Target, phosphoglycolate phosphatase from Bacillota: MNKYVIFDIDGTLNQTALYALEAYKKALKKRGREVKDSEIISCIGLSPAGIIEKLFHSLPDEELKEWRKDIRDCEFELMEKNAAAFPGVRESLEKLQEAGYGLAICSNAFPEHIERVLEMIGVRQYFPVIGSLLMGGSKPEVLGALLKKLGCESACMVGDRKFDIEAARENHIPVIGCAYGYAPDEISSADRVVRHAGEIAGAVMELV

Starting design, a 70-residue helical minibinder: SMTPEEKEFMRKLKKEAKLFLYYFFDDVSDLEVSDLNEEQLQGIRNAADEYGVPPEKFVPVLKEIIEEVK

This is the structural model for those sequences.
Amino acid sequence: MNKYVIFDIDGTLNQTALYALEAYKKALKKRGREVKDSEIISCIGLSPAGIIEKLFHSLPDEELKEWRKDIRDCEFELMEKNAAAFPGVRESLEKLQEAGYGLAICSNAFPEHIERVLEMIGVRQYFPVIGSLLMGGSKPEVLGALLKKLGCESACMVGDRKFDIEAARENHIPVIGCAYGYAPDEISSADRVVRHAGEIAGAVMELV
Amino acid sequence: SMTPEEKEFMRKLKKEAKLFLYYFFDDVSDLEVSDLNEEQLQGIRNAADEYGVPPEKFVPVLKEIIEEVK
């Protein structure tokens, strides 16, 4: 594959808030905390460590272990009921494959979570190559390692957070910002902005 | 002695490394560095590099973190 399109998951492919709001509220309430929906939304797309930093700053080791377990179990349970791709995602992925693009994932999540989400929203089959938290200490590093592994002539990043733009800029590839995601105010500096996931394929073809 | 910035980086690294360990192992009570495979070590090494731990200090720091989760 000479050309690749590289996707974030949460807020780009996956409607994470359909289950993550309830999952995080339950886990926080178990610990005597209530937070605004907007605070939980702001955590979507952060790494596991980044989420804990934002919500707690720090936790004792046993609480850290229990939080990890509680969130994983609760998300996986609710995901089974409520996970869905954004409308238009499958259409764009099909169009890109038909046009000869390779497709890959660049995510701040652990591999188990990535696999589960992609299967639950019915798009796992599109992504033979997956960049995860194990490949780099930051999203720019995960993307850099992924691009080296792909050996492609050109690539385009697709994401809904400023971290996706930063990763693309540091790796000198164009980026599409998904205004339908969870941080529309963060992505105005993208090379293209789409307001529906069905627009992704056309935007990619304009850039690479 | 570490500066306040270095102490804060170490705190963040220890949190991230512990999350890796809890992800890799259901039970950490008897964990040793030699139980981690190369991919697992590299995942934690990437985090250590991000927080400025030089390569020669990686194994000692990881041993300290493993003792803390026991």
């Amino acid at each position: 594959m000479n050309k690749y399109v590289i996707f974030d998951i949460d807020g780009t492919l996956n409607q994470t808030a359909l289950y993550a709001l309830e999952a995080y509220k339950k886990a926080l309430k178990k610990r005597g905390r209530e937070v605004k929906d907007s605070e939980i939304i702001s955590c979507i797309g952060l790494s596991p460590a980044g989420i804990i930093e934002k919500l707690f700053h720090s936790l004792p080791d046993e609480e850290l272990k229990e939080w990890r377990k509680d969130i994983r179990d609760c998300e996986f349970e609710l995901m089974e009921k409520n996970a869905a791709a954004f409308p238009g995602v499958r259409e764009s992925l099909e169009k890109l494959q038909e046009a000869g693009y390779g497709l890959a994932i660049c995510s701040n999540a652990f591999p188990e979570h990535i696999e589960r989400v992609l299967e639950m929203i019915g798009v796992r089959q599109y992504f033979p190559v997956i960049g995860s938290l194990l490949m780099g200490g930051s999203k720019p590093e995960v993307l850099g390692a992924l691009l080296k592994k792909l050996g492609c002539e050109s690539a385009c990043m697709v994401g809904d957070r400023k971290f996706d733009i930063e990763a693309a800029r540091e790796n000198h590839i164009p980026v599409i910002g998904c205004a339908y995601g969870y941080a529309p105010d963060e992505i105005s500096s993208a090379d293209r902005v789409v307001r529906h996931a069905g627009e992704i394929a056309g935007a990619v073809m304009e850039l690479v | 002695s570490m500066t306040p910035e270095e102490k804060e980086f170490m705190r963040k690294l220890k949190k991230e490394a512990k999350l890796f360990l809890y992800y890799f192992f259901d039970d950490v009570s008897d964990l040793e560095v030699s139980d981690l495979n190369e991919e697992q070590l590299q995942g934690i090494r990437n985090a250590a590099d991000e927080y400025g731990v030089p390569p020669e200090k990686f194994v000692p720091v990881l041993k300290e973190i493993i003792e803390e989760v026991k």

The site on the target had two main parts. One was a largely helical stretch where Pro48, Ala49, Ile52 and Leu64 lay among the charged Glu53, Asp61, Lys65 and Arg68. The other comprised Phe110 to Glu112, Leu133 to Met135, the Gly136 to Ser138 loop and Glu141. The binder's first helix spanned both parts, and its second helix met the region around Leu134. All structures and effects on binding described here were computed, and it would take experiments to confirm them. Each step was compared with the baseline, the best design up to that point.

The first step, K12L+K15L, gave a better predicted binder and became the baseline. On the binder's first helix, Lys12 had hardly reached the target's Glu53, whereas Leu12 rested against it. Leu15 kept Lys15's packing against the target's Ala49, Ile52 and Leu64, giving up a salt bridge to Glu53 and a hydrogen bond to the Ala49 backbone. Leucine plausibly suited that nonpolar patch, although this step could not divide the credit between the edits.

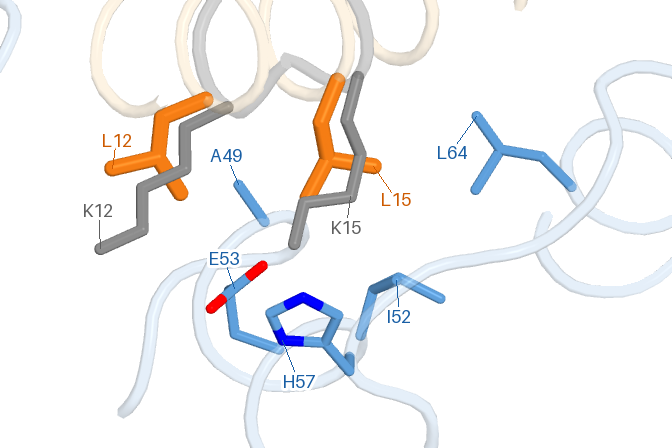
K12L+K15L is shown with the target's Ala49, Ile52, Glu53, His57 and Leu64, with old side chains in gray, new ones in orange and target residues in blue. The close-ups each come from a single predicted structure, whose polar contacts are dashed; some don't hold up in repeat predictions, and the text doesn't count them.

Y23W, further along the same helix, ranked far worse. Tyr23 had lain against the target's Phe110, Pro111 and Glu112 and hydrogen-bonded to the Glu112 backbone. Tryptophan retained Phe110 but otherwise met Arg68, Arg72 and His113. The larger ring, lacking the hydroxyl, apparently could not reproduce the tyrosine's fit.

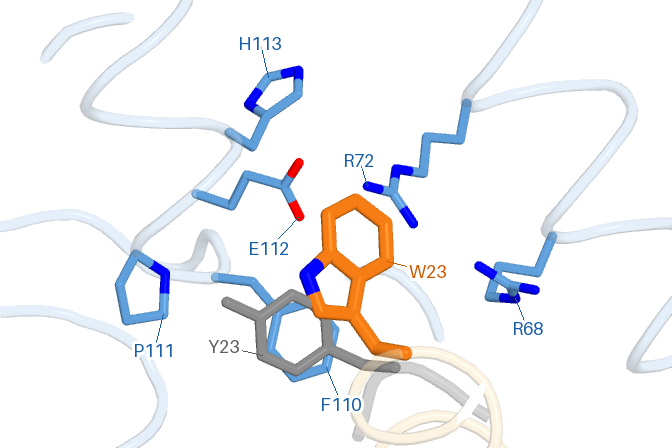
Y23W is shown among the target's Arg68, Arg72, Phe110, Pro111, Glu112 and His113.

Next came L12K, which was expected to reduce affinity. The restored lysine again only grazed the target's Glu53, although the binder's Leu15 picked up a contact there. Because Leu15 stayed in place, this reversal indicated that Leu12 made a contribution of its own.

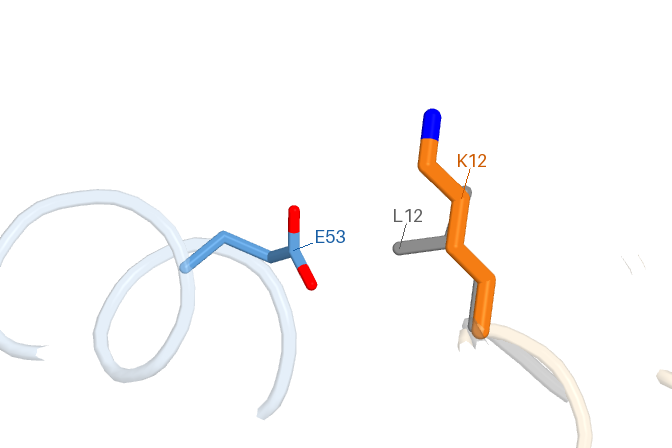
L12K is shown beside the target's Glu53.

E16F made a poorer predicted binder. Glu16, on the first helix, had touched the target's Ala49, while the phenylalanine lay against Leu133 and Gly137. Contacts on the second helix changed too: the binder's Asn46 traded the target's Gly136 for Met135, and its Glu50 gained hydrogen bonds to the Gly137 backbone and Ser138. The rearrangement may have cost more than the new contacts returned.

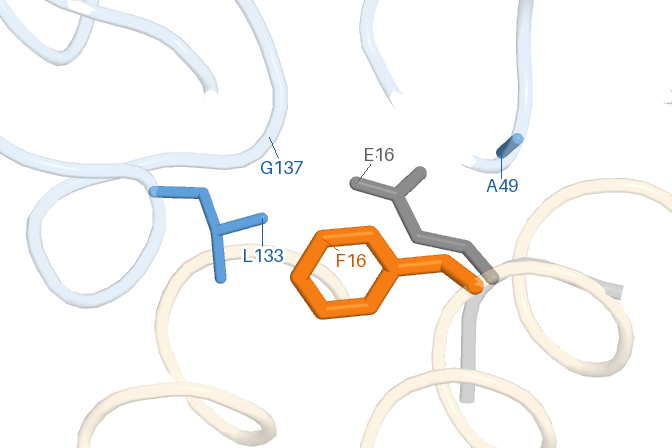
E16F appears with the target's Ala49, Leu133 and Gly137.

L12N was expected to hurt considerably. Like lysine, asparagine scarcely reached the target's Glu53, suggesting that leucine's nonpolar bulk sat better against the glutamate's carbon chain. The contacts did not explain why the penalty was so large.

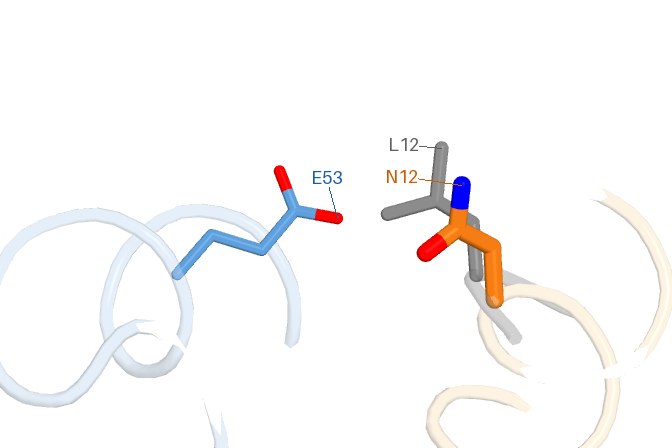
L12N is drawn next to the target's Glu53.

With K18L the ranking was essentially unchanged, and the baseline kept its lysine. Leucine at this first-helix position lost the salt bridge to the target's Asp61 but still packed against it and added Leu64. Meanwhile the binder's Lys14 took over the pairing with Asp61, and its Glu68 no longer lay close to that like charge. These gains may have offset the loss.

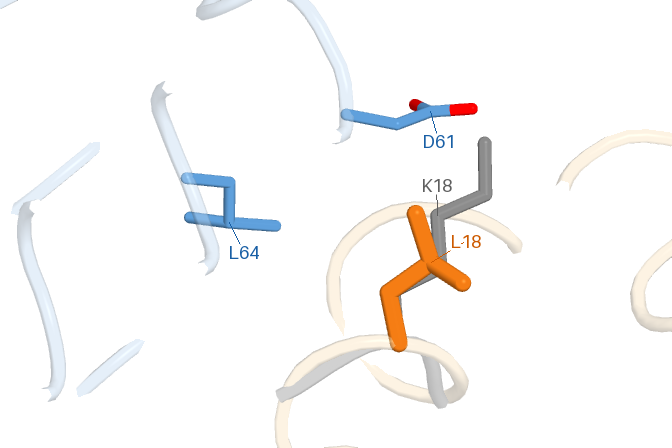
K18L is shown with the target's Asp61 and Leu64.

G43A, on the second helix, ranked better and was carried forward. Gly43 had made only glancing contact with the target's Leu134, whereas the alanine methyl packed against it, and the binder's Glu39 ceased to do so. A small nonpolar group probably suited the leucine, and alanine's greater helix propensity may also have helped.

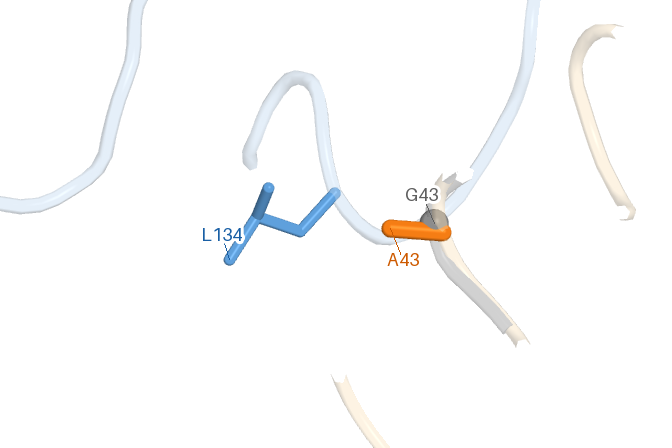
G43A is shown beside the target's Leu134.

F20Q, back on the first helix, left the predicted affinity about the same and was not adopted. Glutamine lay against the target's Phe110, Leu133 and Leu134, just as phenylalanine had. Filling that space seemed to matter more than having an aromatic ring.

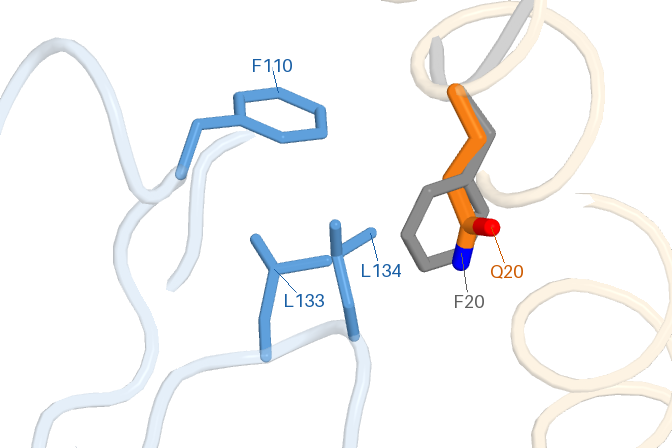
F20Q is drawn with the target's Phe110, Leu133 and Leu134.

A47D, on the second helix, was expected to reduce affinity. Ala47 had just brushed the target's Gly137, and aspartate did little more with Gly136 and Gly137, while the binder's Arg11 lost its packing against the target's His57. The contacts offered little explanation, though a carboxylate beside the loop might have shed water without gaining a partner.

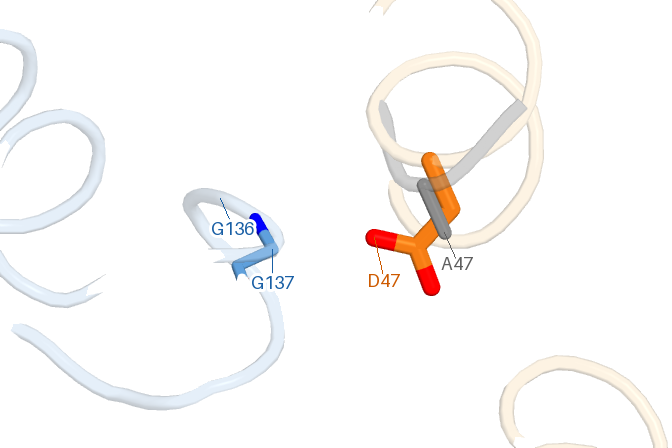
A47D appears alongside the target's Gly136 and Gly137.

The pair K18Y+F24Y produced a much poorer predicted binder. In the baseline, the binder's Lys18 paired with the target's Asp61, and its Phe24 leaned on Leu134. The variant could not be placed reliably on the target, so there were no new contacts to interpret, and this step alone implicated neither edit in particular.

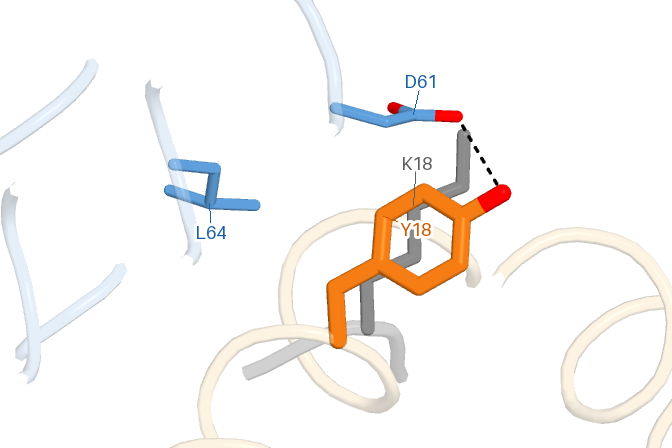
The K18Y edit of the pair is shown with the target's Asp61 and Leu64.

K18Y alone also ranked far worse. Tyrosine replaced the salt bridge to the target's Asp61 with a hydrogen bond and packed against Asp61 and Leu64. Elsewhere, packing was lost between the binder's Arg11 and the target's His57, and between the binder's Tyr23 and the target's Arg68. Since leucine had been tolerated here, the bulky ring was a likelier cause than the missing charge. This edit could have sufficed to sink the preceding pair, leaving the effect of F24Y unknown.

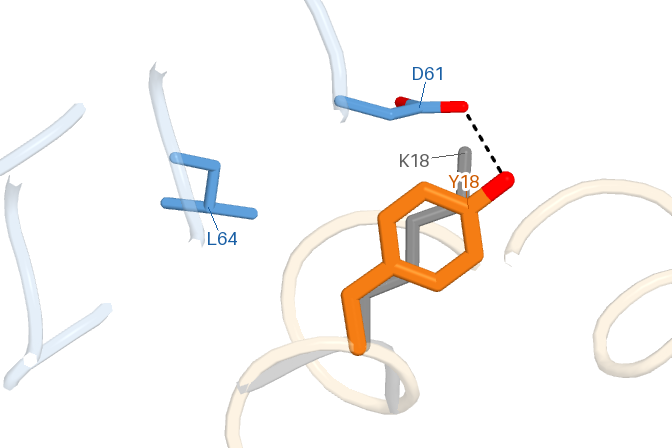
K18Y on its own is shown with the target's Asp61 and Leu64.

E8Q+A43E was expected to reduce affinity sharply. The binder's Glu8 had sat near the like-charged Glu53 of the target, and its Ala43 against Leu134, but the variant yielded no trustworthy binding arrangement. Forcing a long, charged side chain against the leucine seemed the more likely problem, although neither edit was tested separately.

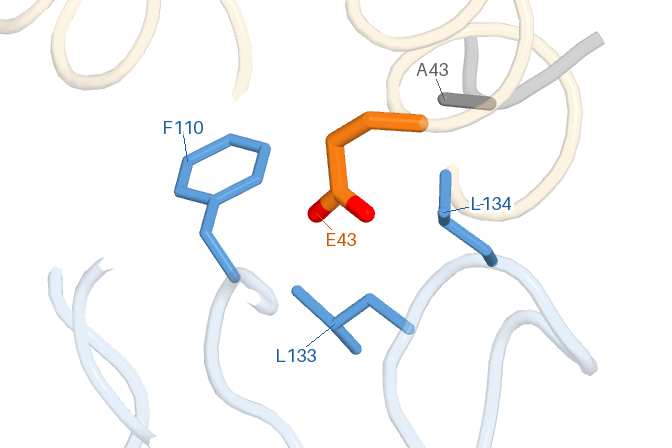
The A43E edit of the pair appears with the target's Phe110, Leu133 and Leu134.

F24S, on the first helix, ranked far worse. Phe24 had rested on the target's Leu134, whereas serine held no consistent contact with the target, and the binder's Phe20 came away from the target's Leu133. New contacts, including a salt bridge from the binder's Asp26 to the target's Arg72, apparently did not compensate. The small polar side chain probably left too much of the leucine patch uncovered.

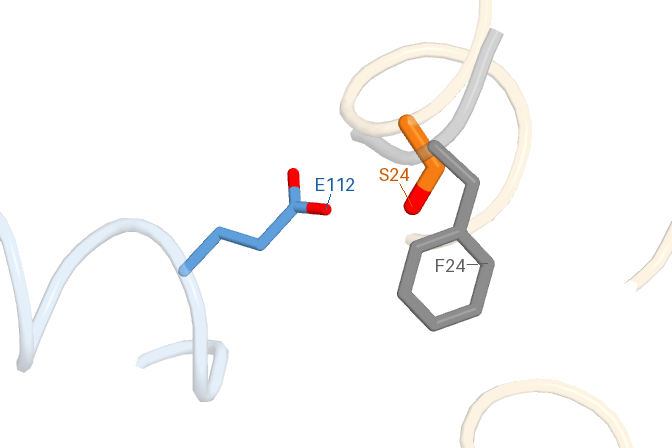
F24S is shown near the target's Glu112, with the old binder superimposed on the new pose.

L15I+N46S, with one edit on each of the first two helices, was a much poorer predicted binder. Ile15 kept the target's Ala49 and Ile52 but no longer reached Leu64. Ser46 still touched the target's Gly136 but lacked Asn46's hydrogen bonds to the backbone of Leu134 and Met135. The binder's Tyr23 also lost its hydrogen bond to the target's Glu112 backbone. Isoleucine's different branching, serine's shorter reach or both could have been responsible.

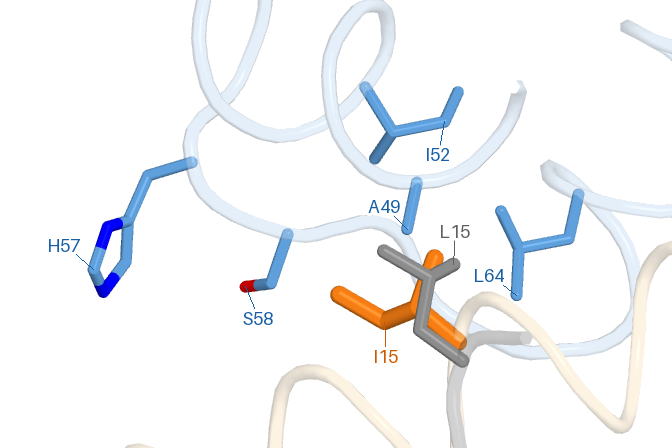
The L15I edit of the pair is drawn with the target's Ala49, Ile52, His57, Ser58 and Leu64.

E50H, on the second helix, was expected to enhance affinity and became the baseline. Glu50 had placed a negative charge near the target's Glu141. Histidine instead hydrogen-bonded to Glu141 and lay against both it and Gly137. Exchanging a likely repulsion for a hydrogen bond and some packing plausibly accounted for the gain.

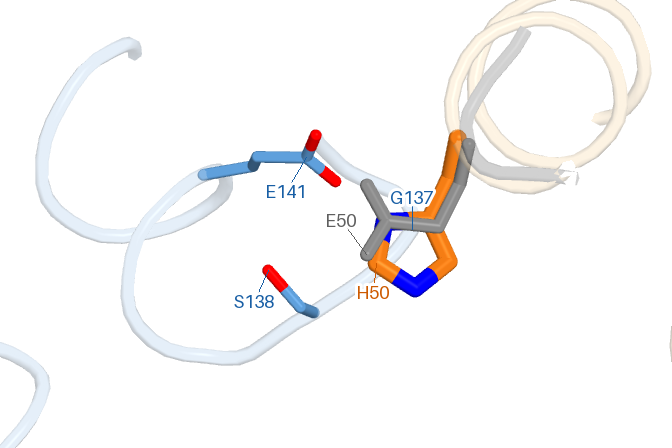
E50H is shown with the target's Gly137, Ser138 and Glu141.

The best design overall carried K12L+K15L+G43A+E50H. It ranked far better than the start, and its interface was predicted with confidence.

Final design: SMTPEEKEFMRLLKLEAKLFLYYFFDDVSDLEVSDLNEEQLQAIRNAADHYGVPPEKFVPVLKEIIEEVK

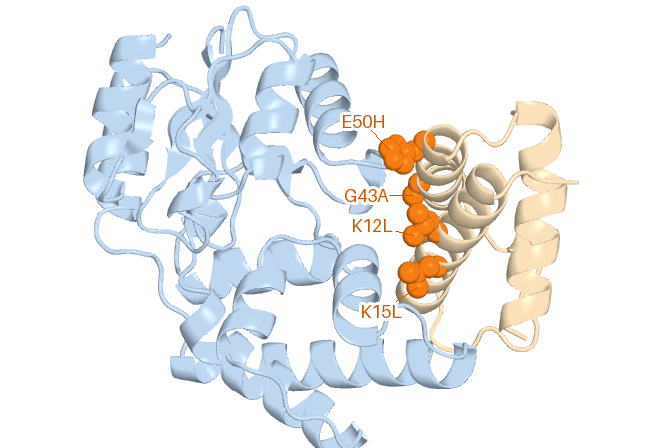
The whole final complex is shown with the target in pale blue, the binder in pale orange and the side chains that differ from the start as orange spheres.

Taken together, the predictions favored a binder that covered the target's nonpolar patches with side chains of well-matched size. On the first helix, that meant leucine at 12 against the target's Glu53, tyrosine at 23 against Phe110 to Glu112, and phenylalanine at 24 against Leu134. The binder's Leu15 and Leu19 covered the patch around the target's Ala49 and Leu64, although position 15 was never changed alone and 19 was never varied. Position 18 accepted lysine or leucine, and position 20 phenylalanine or glutamine. On the second helix, the predictions favored alanine at 43 beside the target's Leu134 and histidine at 50 as a partner for Glu141. The binder's Asn46 supplied hydrogen bonds to the target's backbone, though its separate contribution was not established.

The predictions argued against large rings at binder positions 16 and 18, tryptophan at 23, lysine or asparagine at 12, and serine at 24. They also disfavored acidic side chains on the target-facing side of the second helix, at 47, at 50 and probably at 43.